The binder covers a surface of an HTH LysR-type domain-containing protein where helices, loops and short strands mix charged side chains with hydrophobic patches.

Target: MSKPRLKLHVRILSNDEIAFGPGKAELLEAIQRTGSISQAAKSMNMSYRRAWQLVDTMNQCFDSALVETQTGGTHGGGAVVTEFGQTILKKFRIMENQAAQAIQQDFDELSGLLKRKE

Starting nanobody: QVQLQESGGGLVQPGGSLRLSCAASGFTFSTYAMYWVRQAPEKGLEWVSTIMSSGRRKYYKESVKGRFTVSRDNAKNTLYLQMNSLKPEDAAQYYCATGDEDYDSEANDYRGQGTQVTVSS

Modelled complex:
């Protein structure tokens, strides 16, 4: 019997734009691992174009860039999550954890009301 | 049930204009990025334009910048593509699609059935 799971979706909205959220957080983590927007996108089954648009959105919504790109030649440049970007990502993951903890008791109660076939 | 229905295609002369519409239902339209892709015969899908959920941030393929304008009306759950100065190379089946803009769904993008744009003298 698989246990019910809580899946929380936190978004930060600024000027009616989605400045940050779970997808952008995952993309930053993938850029940290790979050093490349292209490779990060590939690891997420995401087109390079979509990844670039998400990066652009993040960089435009905050006071400083979260991702910097290095000008590249024929192989393209690399990418790095800036110190500011790492700070935003860390705070966001903390916020997600705190929100999940705050509602855990009510989630456990609702879980007891879910249908139990199998 | 996500549903995307394109309309507004047709036959137009080079230099002419068309306005495509995409009626959306079955999801919260205002929280999704939307985009247009196109496919000419014997070619793969080609991205044309993206508009983010608020409608303020827009992106275009270089070859259509200045000629195409993407827009959305979140109150009417409708995506638009205004195509001006059409060229023969713009002829294709045009599809609207959803883009995951930090929605927590692992679902694949959704795409409509398409509308045909034909450009001929």
């Amino acid at each position: 019997m698989s246990k019910p799971r809580l899946k929380l979706h936190v978004r930060i909205l600024s000027n009616d734009e989605i400045a940050f959220g779970p997808g952008k957080a995952e993309l930053l983590e993938a850029i940290q691992r790979t050093g490349s927007i292209s490779q990060a996108a590939k690891s997420m089954n995401m087109s390079y174009r979509r990844a670039w648009q998400l990066v652009d959105t993040m960089n435009q919504c905050f006071d400083s860039a979260l991702v910097e790109t290095q000008t590249g030649g024929t192989h393209g440049g690399g990418a790095v999550v800036t110190e500011f970007g790492q700070t935003i990502l860390k705070k966001f993951r903390i916020m997600e954890n705190q929100a999940a903890q705050a509602i855990q008791q009510d989630f456990d109660e609702l879980s007891g009301l879910l249908k139990r076939k199998e | 049930q996500v549903q995307l229905q394109e309309s507004g295609g047709g036959l137009v002369q080079p230099g002419g204009s068309l306005r495509l519409s995409c009626a959306a239902s079955g999801f919260t339209f205002s929280t999704y990025a939307m985009y247009w892709v196109r496919q000419a015969p014997e070619k793969g899908l080609e991205w044309v334009s993206t508009i983010m959920s608020s409608g303020r941030r827009k992106y275009y393929k270089e070859s259509v910048k200045g000629r195409f304008t993407v827009s959305r009306d979140n109150a009417k759950n409708t995506l638009y593509l205004q195509m001006n100065s059409l060229k023969p190379e713009d002829a294709a089946q045009y599809y609207c699609a959803t883009g995951d803009e930090d929605y927590d769904s692992e679902a694949n993008d959704y795409r409509g059935q398409g509308t045909q744009v034909t450009v001929s003298s």

Structures and outcomes alike come from computation, not experiment. Numbering runs sequentially along each chain, without an antibody scheme. Every edit is to the binder, and each design is compared with the template, the best variant so far.

## Design 1

Problem: What follows from S to K at position 54 and Y to L at position 59, both in CDR2?

Solution: A large predicted loss. Binder S54 originally rests against target D16 and E17, while binder Y59 lies along target W52, Q53 and D56, hydrogen-bonding to D56. Leucine cannot form that bond, but without a reliable pose the cause is uncertain.

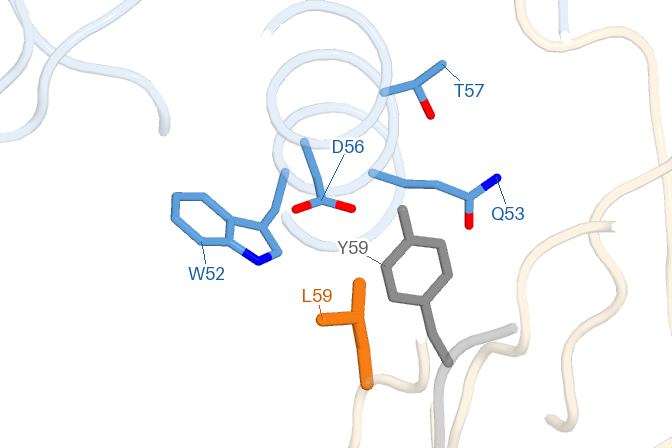
Y to L at position 59, old side chain gray and new orange, with target W52, Q53, D56 and T57 in blue. Dashes in these pictures mark polar contacts in a single prediction; only those that persist from model to model count as bonds in the text.

## Design 2

Problem: How do S to N at position 54 and E to S at position 106, in CDR3, fare?

Solution: They come out behind in the prediction. Serine lacks the charge that pairs binder E106 with target K7, a possible cause, though the variant cannot be placed confidently.

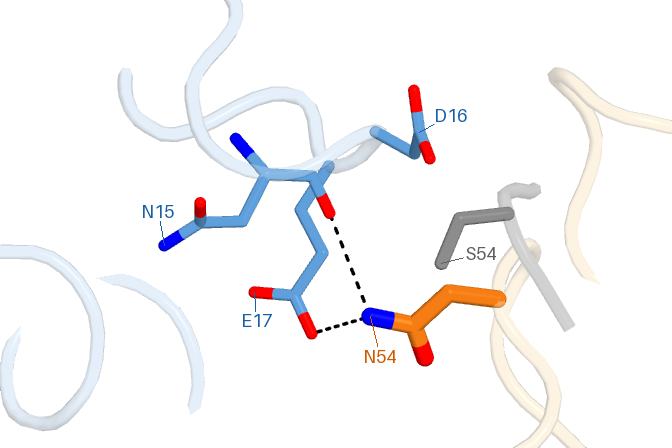
S to N at position 54, with target N15, D16 and E17.

## Design 3

Problem: What about Y to T at position 59 and D to N at position 104, in CDR3?

Solution: The predicted effect is negative. No dependable pose emerges. Threonine is probably too short to replace the ring, while the edit to binder D104 removes a charge beside target H9.

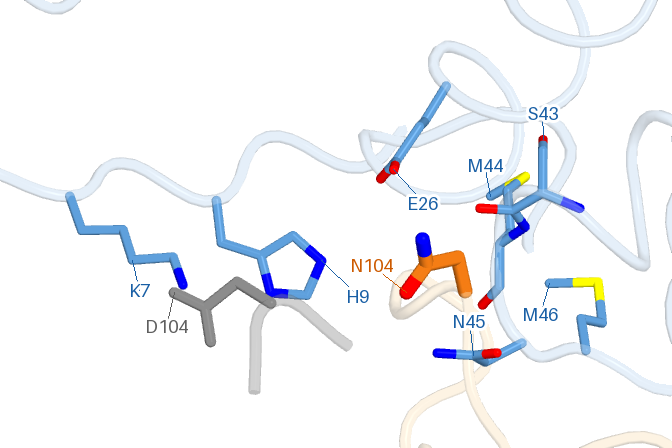
D to N at position 104, overlaid on the template's pose, with target K7, H9 and M44.

## Design 4

Problem: What do D to N at position 102 and D to L at position 104 do in CDR3?

Solution: The modelled interface improves, and this becomes the template. Binder residue 102 trades bonds to target G23 and K24 for a hydrogen bond to H9. Binder residue 104 leaves target H9 for G23, E26 and M44, where methionine plausibly suits leucine. Neither edit can be credited alone.

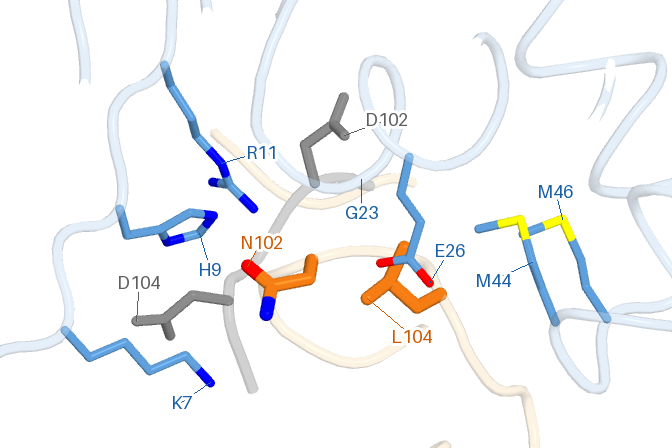
D to N at position 102 and D to L at position 104, with target H9, G23, E26 and M44.

## Design 5

Problem: What results from S to R at position 54 and E to Q at position 101, in CDR3?

Solution: This design is expected to be a weaker binder. Binder Q101 gains hydrogen bonds to target H9 and R11, but binder N102 loses its bond to H9. Arginine stays against target D16 and E17 without serine's hydrogen bonds, suggesting that opposite charge is not enough.

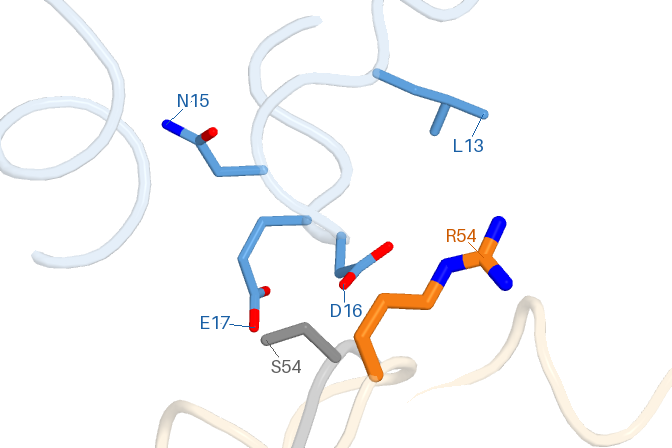
S to R at position 54, with target N15, D16 and E17.

## Design 6

Problem: How does CDR2 take S to G at position 53 and Y to W at position 59?

Solution: The prediction is about level, so the template stays. Glycine, like serine, only grazes the target. Tryptophan lies along target W52, Q53 and D56 and keeps the hydrogen bond to D56, so another aromatic donor seems acceptable.

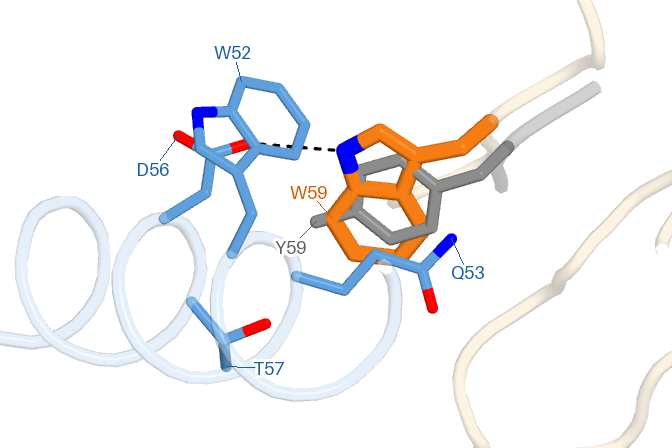
Y to W at position 59, with target W52, Q53 and D56.

## Design 7

Problem: What comes of E to Y at position 101 and N to Q at position 102?

Solution: The modelled interface deteriorates sharply. In the template, binder E101 skims target H9 and R11, and binder N102 hydrogen-bonds to H9. Larger residues may crowd this spot, but no trustworthy pose confirms it.

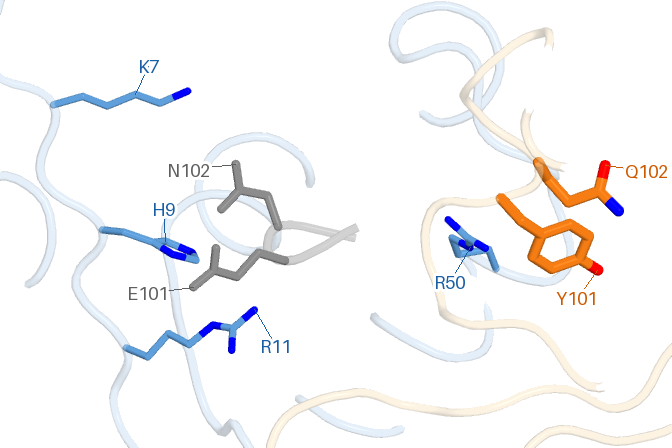
E to Y at position 101 and N to Q at position 102, overlaid on the template's pose, with target H9 and R11.

## Design 8

Problem: What happens with T to D at position 31, in CDR1, and L to D at position 104?

Solution: A predicted loss. Binder D31 gains a salt bridge to target R11, but binder D104 gives up leucine's packing against target G23, E26 and M44 and only brushes M46. The lost packing probably outweighs the new charge pair.

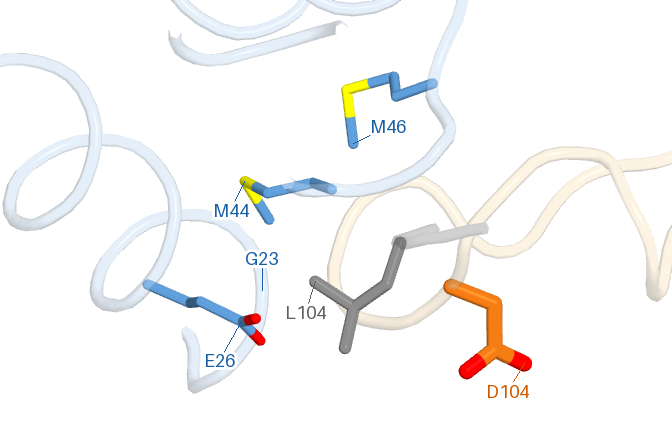
L to D at position 104, with target G23, E26, M44 and M46.

## Design 9

Problem: How do G to V at position 99 and Y to E at position 103, both in CDR3, compare?

Solution: They come out ahead in the prediction and join the template. Valine packs against target R50, which glycine hardly reaches. Glutamate makes no lasting contact, but the tyrosine makes little either. Binder L104 also reaches target L54, so closer packing may explain the gain.

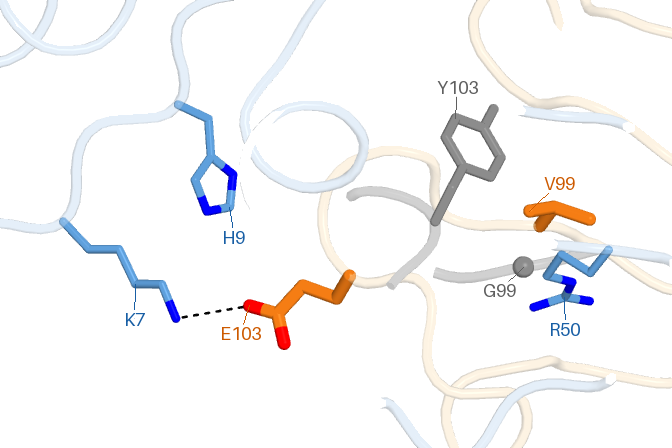
G to V at position 99 and Y to E at position 103, the old binder overlaid on the new pose, with target K7, H9 and R50.

## Design 10

Problem: What follows from Y to F at position 35, in CDR1, and E to A at position 106?

Solution: The predicted effect is strongly negative, with no reliable pose. Binder Y35 merely grazes target R50, whereas binder E106 now hydrogen-bonds to target S47 and forms salt bridges with R49 and R50. Losing that carboxylate is the likelier cause.

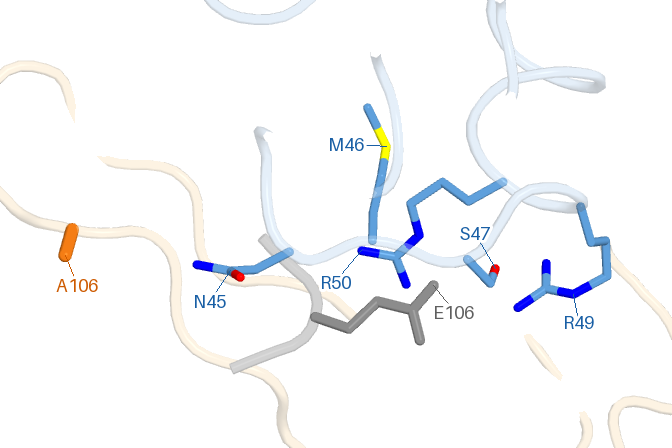
E to A at position 106, overlaid on the template's pose, with target S47, R49 and R50.

## Design 11

Problem: What about T to W at position 31 and Y to N at position 59?

Solution: The design comes out far behind in the prediction. Tryptophan meets target L13 but drops threonine's hydrogen bond to R11. Asparagine scarcely reaches target Q53, forfeiting tyrosine's packing and bonds to D56 and T57. Binder S54 and R56 also lose hydrogen bonds, suggesting that CDR2 loosens.

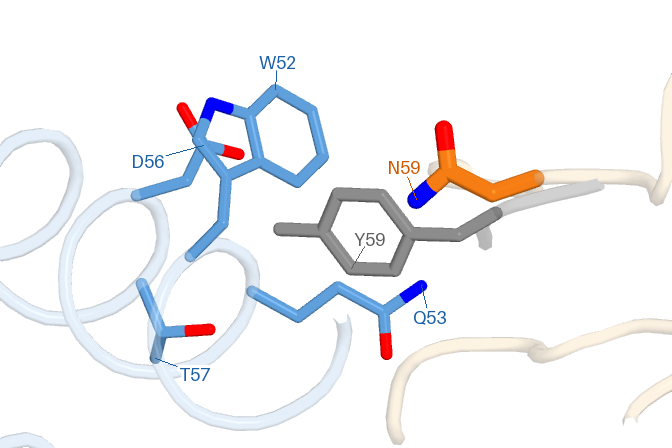
Y to N at position 59, with target W52, Q53, D56 and T57.

## Design 12

Problem: What do Y to S at position 59 and L to Q at position 104 bring?

Solution: A large predicted loss. The pose is uncertain, but serine removes the aromatic ring, and glutamine puts a polar group where leucine meets target M44, M46 and L54. Either could be costly.

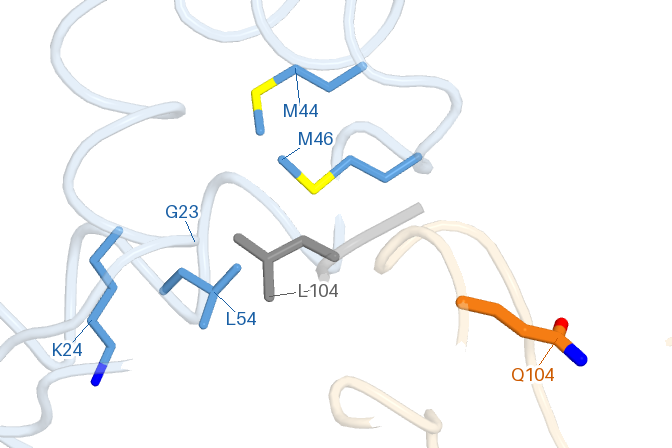
L to Q at position 104, overlaid on the template's pose, with target M44, M46 and L54.

## Design 13

Problem: How do T to N at position 31 and E to F at position 106 fare?

Solution: The variant is expected to be a much weaker binder and cannot be placed reliably. Phenylalanine cannot replace glutamate's salt bridges to target R49 and R50, a plausible cause, though threonine's bond to target R11 may also matter.

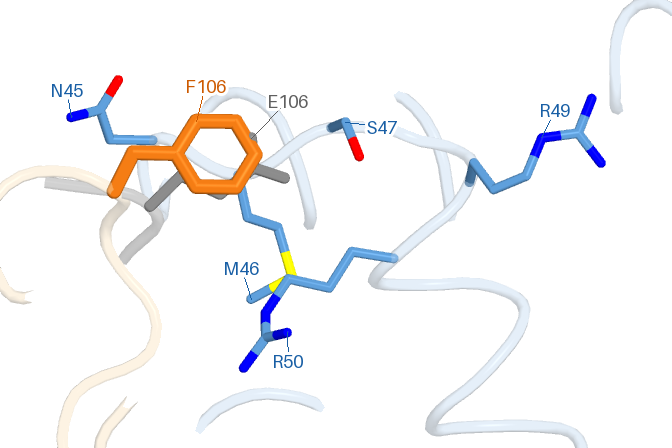
E to F at position 106, with target S47, R49 and R50.

## Design 14

Problem: What results from Y to I at position 59 and N to G at position 102?

Solution: The modelled interface deteriorates greatly. Neither replacement offers the side-chain hydrogen bonds made by tyrosine to target D56 and T57 or by asparagine to target H9. With no convincing pose, that explanation remains an inference.

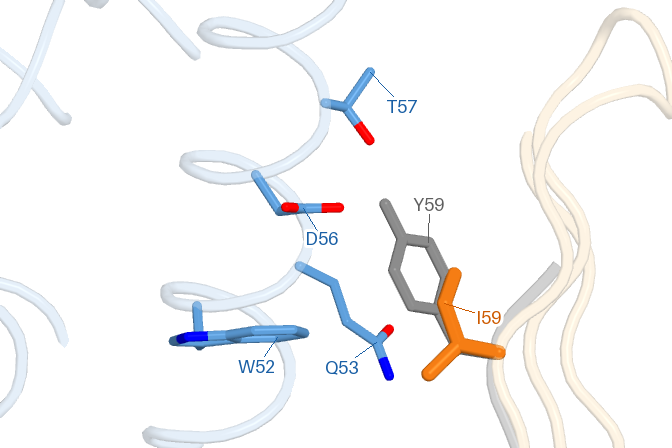
Y to I at position 59, overlaid on the template's pose, with target W52, Q53, D56 and T57.

## Design 15

Problem: What comes of T to G at position 31 and N to D at position 102?

Solution: A predicted gain, and both edits enter the template. Glycine bonds to target R11 through its backbone. Aspartate keeps the bond to target H9 and adds a salt bridge to R11, packing against P22 and a backbone bond to G23. Its charge seems suited to that arginine, although neither edit is tested alone.

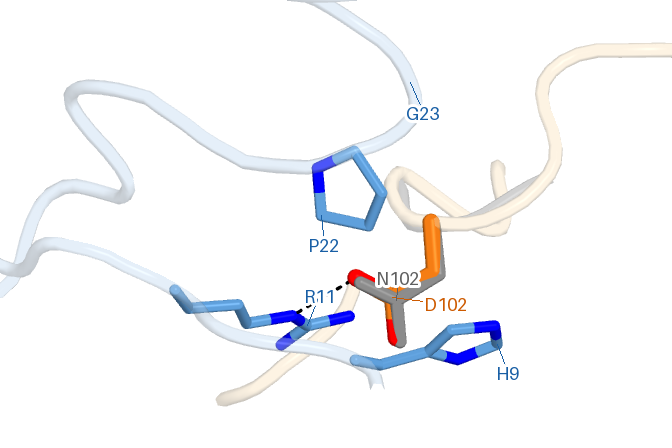
N to D at position 102, with target H9, R11, P22 and G23.

## Design 16

Problem: How does CDR2 take M to Y at position 52 and S to R at position 54?

Solution: The pair falls far behind in the prediction. Tyrosine bonds to target Q53 and D56, whereas methionine hardly touches the target. Arginine, however, loses serine's hold on target D16 and E17, and binder S53 and R56 each lose a bond. Added bulk may displace the loop.

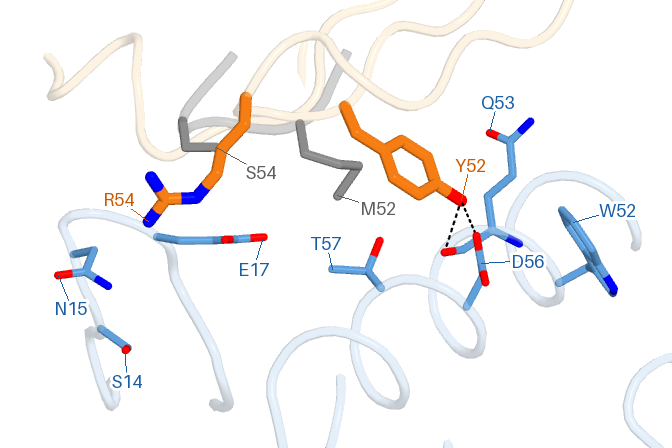
M to Y at position 52 and S to R at position 54, with target N15, E17, Q53 and D56.

## Design 17

Problem: What happens with Y to Q at position 35 and Y to R at position 59?

Solution: The predicted effect is strongly negative, and no dependable pose emerges. Binder Y35 has little target contact, so losing the ring against target W52, Q53 and D56 seems likelier to matter, though Y35 might support the binder's own structure.

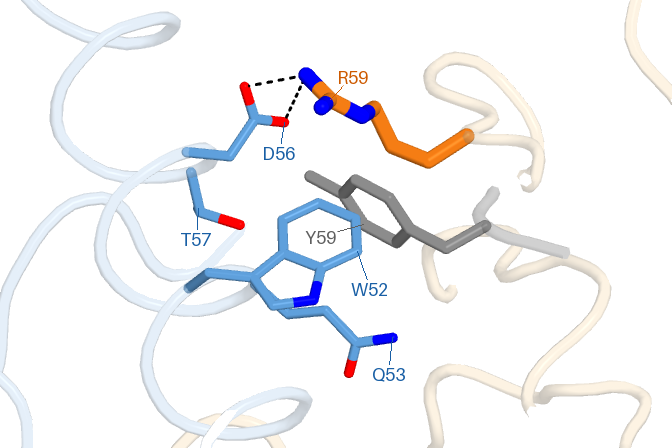
Y to R at position 59, with target W52, Q53, D56 and T57.

## What the predictions favor

Design 15 is best overall and comes out far ahead of the start in the prediction. It carries G31, V99, E103 and L104, with position 102 back to aspartate.

Final nanobody: QVQLQESGGGLVQPGGSLRLSCAASGFTFSGYAMYWVRQAPEKGLEWVSTIMSSGRRKYYKESVKGRFTVSRDNAKNTLYLQMNSLKPEDAAQYYCATVDEDELSEANDYRGQGTQVTVSS

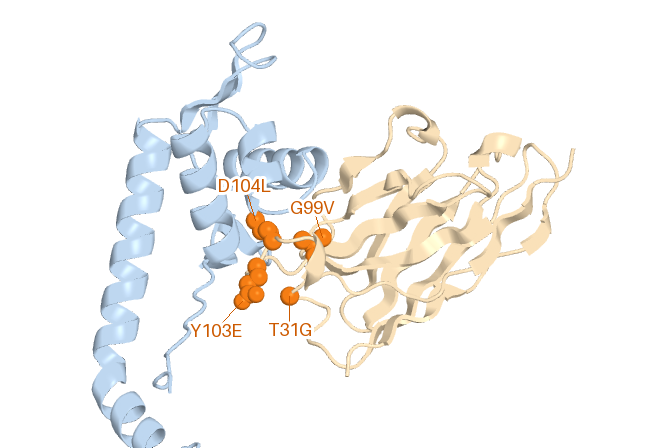
The final complex, target pale blue and binder pale orange, with side chains that differ from the start as orange spheres.

Because edits come in pairs, preferences at single positions are inferred. In CDR2, the predictions favor an aromatic hydrogen-bond donor at 59, tyrosine or tryptophan, against the target helix bearing W52, Q53 and D56, and a small serine at 54 beside target E17.

In CDR3, they favor leucine at 104 against target M44, M46 and L54, glutamate at 106 by target S47 and R50, and probably valine at 99 against that same arginine. Position 102 accepts asparagine or aspartate, with the acid pairing with target R11 in the final pose.

The predictions argue against nonaromatic residues at 59, larger ones at 54, polar ones at 104 and removing the charge at 106.